The target is a bacterial DUF1273 domain-containing protein.

Target sequence: MVRIGVSGHMNITEPTAVKVYDAVRALLAQHDPNEVVGVSCLARGADSVFARAVLDVGGRLEVVLPSRNYRAVKVKPDHAAEFDALVERAARVRVMDFDDAGRDAYEAANEAVLGSVDRLVAVWDGAAGQSGGTASVVESARARGLPVDVIWPEGAARAAGKKQ

Starting nanobody, numbered sequentially along the chain: QVQLQESGGGLVQAGGSLRLSCVASGRTESPNLMVWFRQAPGKERKFVAAILGRLPMYAESVKGRFTISRDNAKNTVHLQMNSLKPEDTAVYYCHSQYSSDEEEYWGKGTQVTVSS

Backbone model:
């Protein structure tokens, strides 16, 4: 069994999500699908693209939710359908011991992911970010001695805002 | 037009039990997420319990005392509330979301009053 966690940007463009999906599948193809376990928090963007790729190659998905109310309060309607479909297909759902998803809950979820995996996939443009973001998770993974595969395909972009 | 109707509230002595129900109407499919929130006077609305598909989740303050369940045939969620305490006194609101749309639905609430 190889256990692979994900962290990464939530606000990636749809063309980027397609490229990230393809890159994740190529990375997962290096392993026997019967041995692949993907660990994701199912945020929109990176987390969900990774989770879908894990399931599509025949791997097992494990979900980590930061809090008991996470789906009810933090998953917005435009992400809910994908979130629910992925949870339904998950082999396990772990809920962190918090009622609400504050900073401590997100940190606990990140620690749970990193503590349960052999390597990390980071969908990340390399930029330093705010505390608790992708850069911080990558730093923590590397401090633990976990291999980190950074995925940012050529032409990848974050969503800057609405365009008409 | 989805509508949510709560029922089963009332007055009960501490240590007693109540069973809340929330019926979703206006669609034939069941909502994927059904949630109970509560709001005490002058307080913010707080999460109590949810059921996502078949996965129940409970706030720490009600874990072990409350049980959320759904009725497969009737688009109904139940909240069995045992070992009630005065601090459980609140208006209880049903909330739901359907996987097929981006809309959120709320009931009008049902009063639960637990006397000491």
């Amino acid at each position: 069994m190889v256990r692979i966690g994900v962290s990464g940007h939530m606000n990636i463009t749809e063309p980027t999500a397609v490229k990230v999906y393809d890159a994740v599948r190529a990375l997962l193809a290096q392993h026997d699908p019967n041995e692949v376990v993907g660990v994701s928090c199912l945020a929109r963007g990176a987390d969900s693209v990774f989770a879908r790729a894990v399931l599509d190659v025949g791997g097992r998905l494990e979900v980590v939710l930061p809090s008991r109310n996470y789906r009810a309060v933090k998953v917005k309607p435009d992400h809910a359908a994908e979130f629910d479909a992925l949870v339904e297909r998950a082999a396990r759902v772990r809920v962190m011991d918090f009622d609400d998803a504050g900073r401590d809950a997100y940190e606990a979820a990140n620690e749970a992911v990193l503590g349960s995996v052999d390597r990390l996939v980071a969908v990340w443009d390399g930029a330093a970010g705010q505390s608790g973001g992708t850069a911080s998770v990558v730093e923590s993974a590397r401090a633990r001695g976990l291999p980190v595969d950074v995925i940012w395909p050529e032409g990848a972009a974050r969503a800057a805002g609405k365009k008409q | 037009q989805v509508q949510l109707q709560e029922s089963g509230g009332g007055l009960v002595q501490a240590g007693g039990s109540l069973r809340l129900s929330c019926v979703a109407s206006g669609r034939t499919e069941s909502p994927n997420l059904m949630v109970w929130f509560r709001q005490a006077p002058g307080k913010e609305r707080k999460f109590v319990a949810a059921i996502l598909g078949r996965l129940p989740m409970y706030a720490e303050s009600v874990k072990g005392r409350f049980t959320i369940s759904r009725d497969n045939a009737k688009n109904t969620v139940h909240l069995q509330m045992n070992s009630l305490k005065p601090e459980d006194t609140a208006v209880y609101y049903c909330h739901s979301q359907y996987s097929s749309d981006e809309e959120e639905y709320w009931g009008k609430g049902t009063q639960v009053t637990v006397s000491s």

All structures and binding effects here are computed predictions that would need to be confirmed by experiment.

What happens when the starting binder takes V35L in CDR1 and Q97Y in CDR3?

Result: The design ranks far lower. Originally, V35 rests against target A72 and Q97 hydrogen-bonds to target R71. The larger side chains may crowd this helix, but the new complex cannot be modelled reliably, and neither substitution can be singled out.

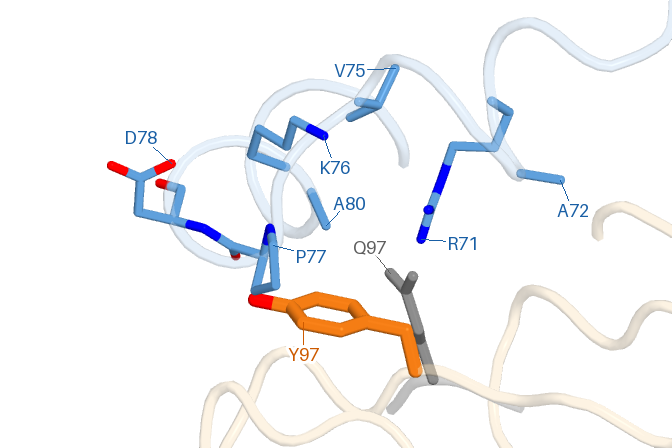
Q97Y is overlaid on the earlier pose near target R71, A72 and P77, with the old side chain gray, the new one orange and target residues blue. Each close-up shows one of several predicted models, with close polar atoms joined by dashes; the text counts only contacts that most of the models share.

How does the starting binder respond to L33I in CDR1 with L55E in CDR2?

Result: It ranks far lower, with no dependable binding pose. L33 originally lies against target R71, and L55 against target V93. Isoleucine branches closer to the backbone, and glutamate brings charge to a nonpolar contact, so either could be responsible.

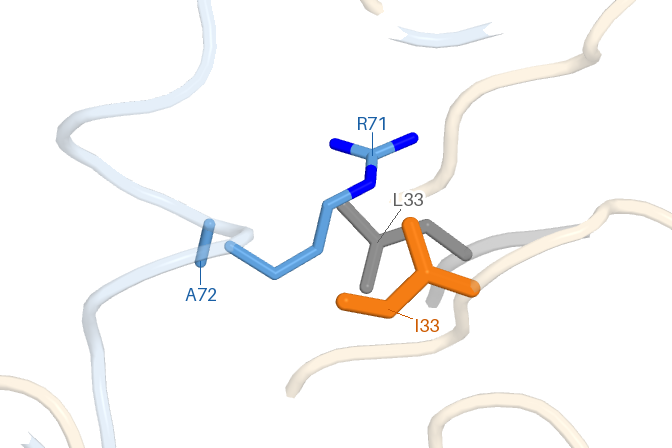
L33I is shown with target R71 and A72.

What does N32L, in CDR1, do on its own?

Result: This design ranks higher and becomes the best so far. N32 hydrogen-bonds to target D84, whereas leucine gives up that bond and lies against both D84 and E88, probably using their carbon stems. Binder L33 now reaches target A72 as F47 loses it, and binder M57 meets target R68 and V95. The broader packing appears to outweigh the lost bond.

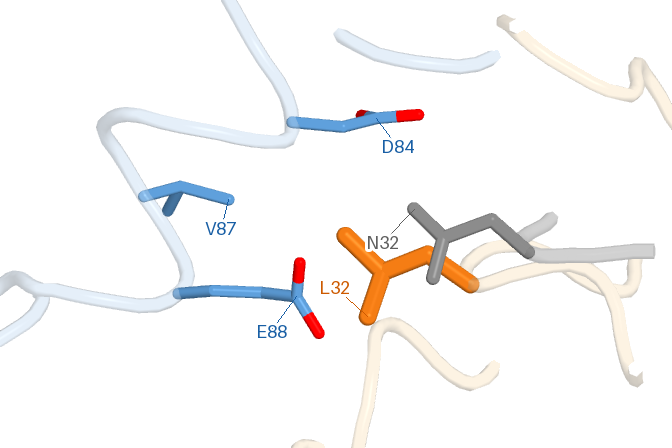
N32L is shown with target D84, V87 and E88.

With L32 in place, what is the effect of G53S in CDR2?

Result: The design falls far lower in rank. Glycine has no consistent target contact, serine only grazes target E88, and binder L33 loses target A72. These small shifts hardly explain the drop, though the loop may need a backbone shape that glycine adopts more easily.

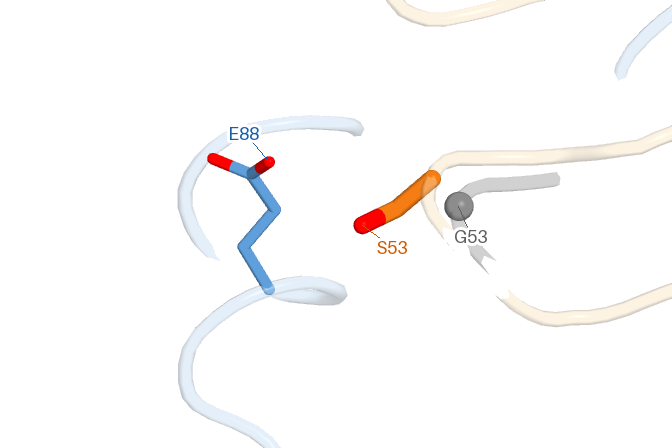
G53S is shown with target E88.

How does S99A in CDR3 compare with the best design so far?

Result: It ranks far lower. Serine touches target A81 and D84, while alanine keeps only A81. Binder L52 gains target R71, but L33 loses target A72. Only a hydroxyl has been removed, which suggests that a small polar group suits the spot beside the acidic D84.

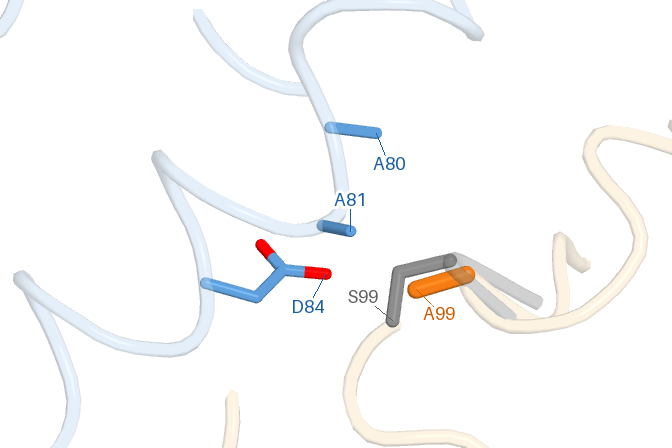
S99A is shown with target A80, A81 and D84.

What if L32I in CDR1 is combined with L52I in CDR2?

Result: The pair ranks far lower. In the best design so far, L32 contacts target D84 and E88, and L52 contacts target V87. With isoleucines, the binder's placement becomes uncertain. Size and hydrophobicity are essentially unchanged, so shape probably matters at one or both positions.

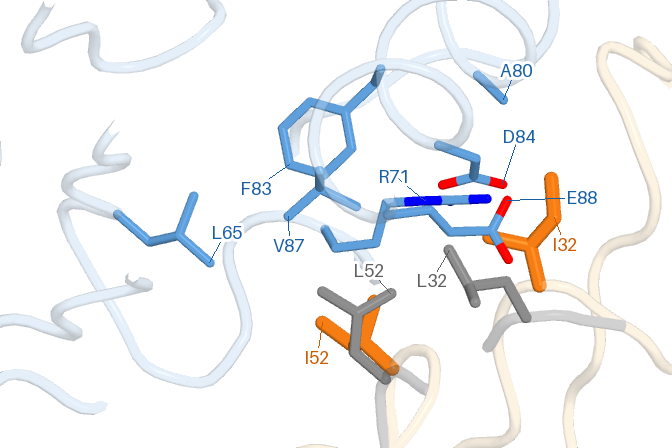
L32I and L52I are overlaid on the earlier pose near target D84, V87 and E88.

How does the binder fare with L32N in CDR1 and E102Y in CDR3?

Result: This design ranks far lower than the best so far. N32 recovers its hydrogen bond to target D84 but gives up E88, while binder L33 loses target A72 and M57 loses target V95. Y102 touches target P77 and D78, just as glutamate does. The drop fits the earlier preference for leucine at 32, although tyrosine may contribute.

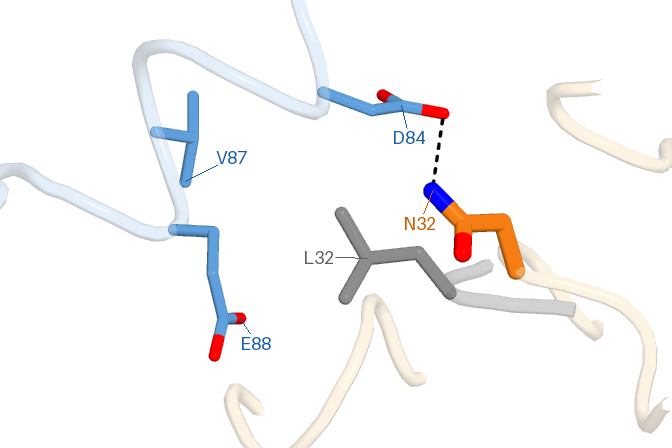
L32N is shown with target D84, V87 and E88.

What follows from L33F in CDR1 together with Q97D in CDR3?

Result: The design ranks higher, and both substitutions carry forward. F33 covers target R71 and A72 as leucine did, now with a flat ring. Binder D97 replaces a hydrogen bond to target R71 with a salt bridge, despite lying near the like-charged target D84. Binder S99 also gains a hydrogen bond to D84, while V35 and F37 lose target A72 and V73, respectively. Pairing a ring and an acid around the arginine plausibly helps, but their shares cannot be separated.

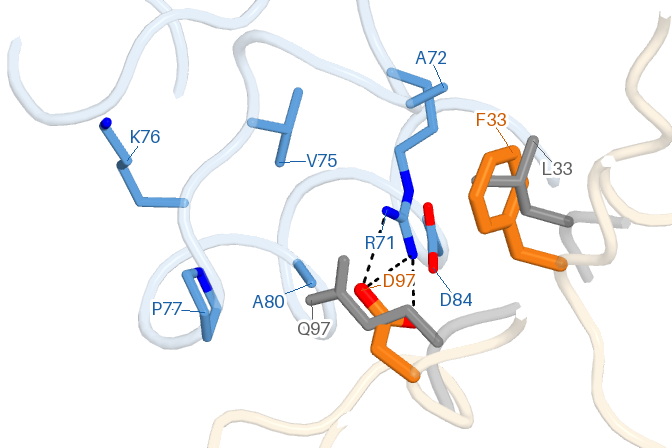
Q97D and L33F are shown with target R71, A72 and D84.

Where do the CDR3 substitutions D97E and S100N place this design?

Result: They rank it far lower. Binder E97 keeps the salt bridge to target R71 and avoids the nearby charge of D84. However, N100 loses serine's faint contact with target P77 and A80, and binder S99 comes away from D84. Although E102 gains target P77 and D78, the longer side chains may have shifted the loop unfavorably.

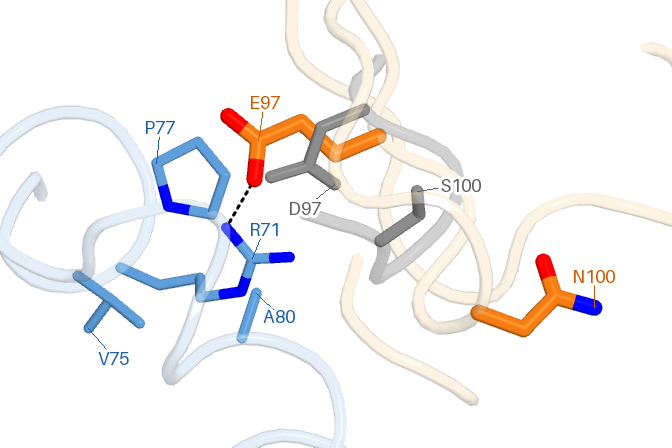
D97E and S100N are shown with target R71, P77 and A80.

What comes of L32K in CDR1 with M57E in CDR2?

Result: The design ranks lower. K32 trades leucine's packing against target D84 and E88 for a salt bridge to E88. M57 only brushes target L65 and R68, and its replacement sits against the nonpolar target V95. An exposed salt bridge may be worth little, and glutamate may be costly to shield from water.

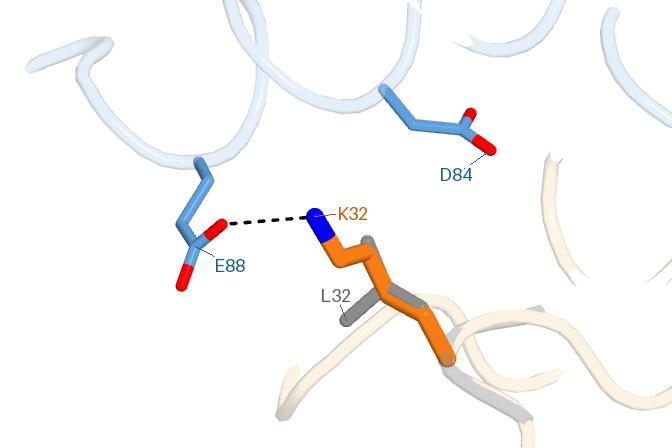
L32K is shown with target D84 and E88.

How does A59K in CDR2 affect the ranking?

Result: The rank is about the same, and the substitution is not kept. Alanine and lysine both merely skim target R68 and D99. No salt bridge forms, so the added charge probably stays in the solvent.

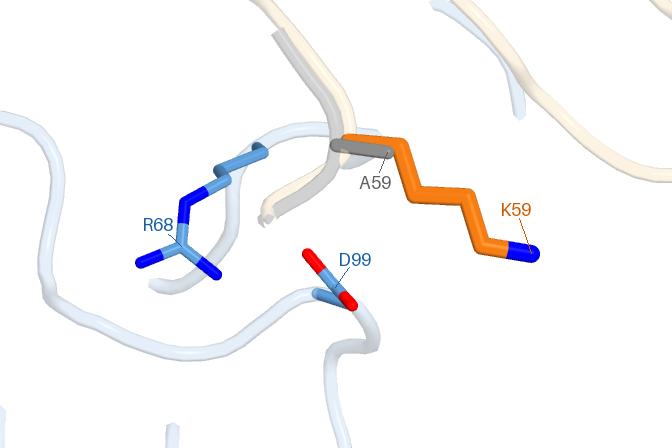
A59K is shown with target R68 and D99.

What do P56E and M57F, neighbors in CDR2, do together?

Result: They rank higher, giving a new best design so far. F57 settles against target L65 and V95, nonpolar strand residues well suited to an aromatic ring. Binder V35 regains target A72, while D101 loses target P77 and D78. Neither residue at 56 makes a lasting target contact. Phenylalanine is the likelier contributor, but removing proline could also reshape the loop.

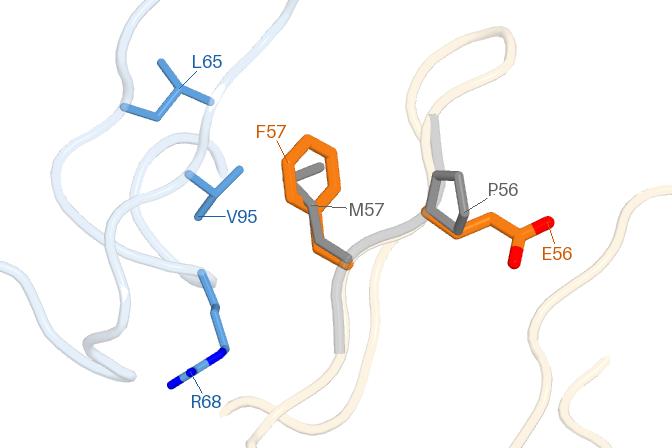
M57F and P56E are shown with target L65, R68 and V95.

How does this design take F33G in CDR1 with L52I in CDR2?

Result: It ranks far lower and has no reliable pose. Glycine removes the ring that covers target R71 and A72, while isoleucine reshapes the side chain lying against target D84 and V87. Either change could undermine the fit.

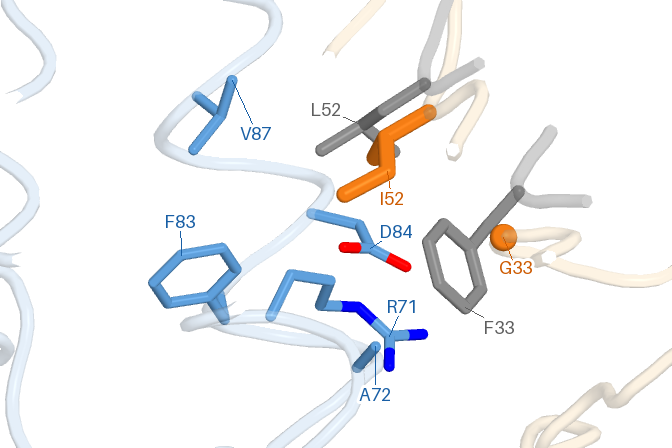
L52I and F33G are shown with target R71, A72, D84 and V87.

What about F33Y and L52H at the same positions?

Result: This pair ranks far lower too. Y33 retains target R71 and A72 and adds a hydrogen bond to the A72 backbone. H52 retains target D84 and V87 and hydrogen-bonds to D84. The contacts alone do not explain the drop, though burying polar groups may cost more than the new bonds return.

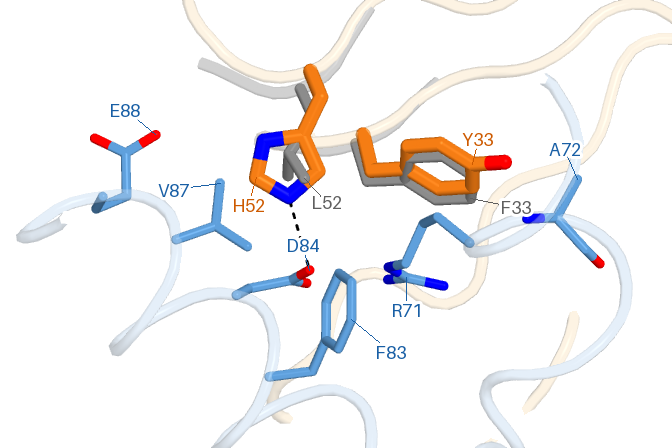
L52H and F33Y are shown with target R71, A72, D84 and V87.

What happens when F33G in CDR1 is paired with Y58K in CDR2?

Result: The ranking is far lower, and the model cannot place the binder with confidence. Y58 only grazes target R68 and D99, so losing the F33 ring against target R71 and A72 is the more obvious suspect. Still, glycine at 33 is never tested alone.

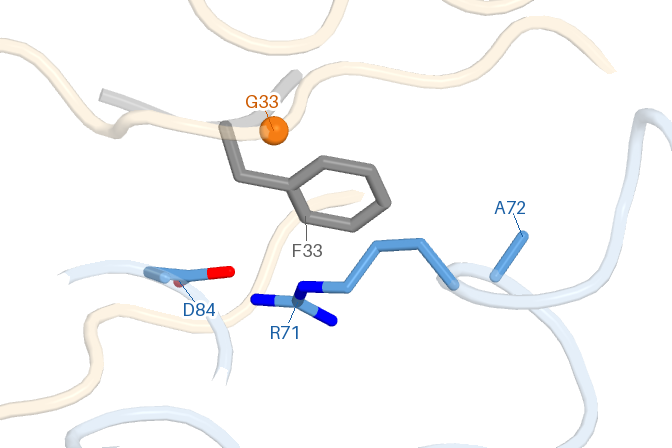
F33G is shown with target R71, A72 and D84.

How do L55F in CDR2 and S99T in CDR3 compare with the best design so far?

Result: Together they rank lower. F55 keeps leucine's contact with target V93 and adds V87. T99 touches target A80 and A81 but loses serine's hydrogen bond and packing with D84. As with alanine at 99, leaving D84 may be the cost, though F55 could share responsibility.

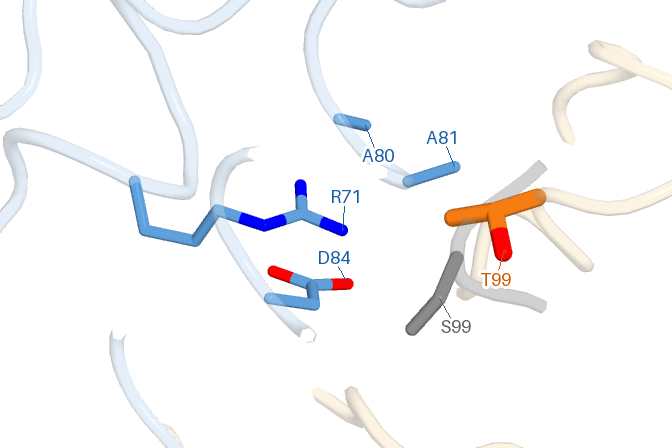
S99T is shown with target A80, A81 and D84.

The best design overall carries N32L, L33F, P56E, M57F and Q97D. It ranks far higher than the start, and its interface is predicted with confidence.

Final sequence: QVQLQESGGGLVQAGGSLRLSCVASGRTESPLFMVWFRQAPGKERKFVAAILGRLEFYAESVKGRFTISRDNAKNTVHLQMNSLKPEDTAVYYCHSDYSSDEEEYWGKGTQVTVSS

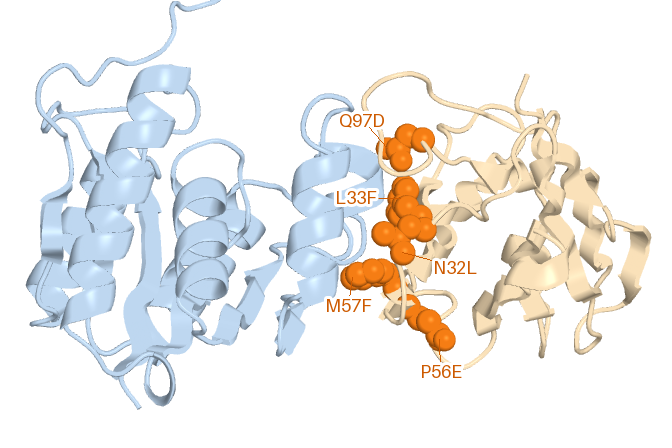
The whole final complex shows the target in pale blue, the binder in pale orange and the side chains that differ from the start as orange spheres.

For this target, the predictions favor nonpolar packing along the helices and strands. On the helices, binder F33 covers target R71 and A72, L32 meets E88, and L52 meets D84 and V87. On the strands, binder L55 rests on target V93, and F57 on L65 and V95. Binder V35 and framework F47 add cover at target A72, with F47 also reaching R68 and N69.

The favored polar contacts are specific: a short acid at binder 97 for target R71, serine at 99 for target D84, and framework E60 for target R68. Binder R54 also hydrogen-bonds to the backbone of target A90.

The predictions argue against replacing binder G53 with serine or S99 with alanine. More tentatively, since these substitutions come in pairs, they disfavor isoleucine at 32, 33 or 52, glycine at 33, and polar or charged groups in place of the nonpolar contacts. An extra hydrogen bond or salt bridge does not by itself improve predicted binding.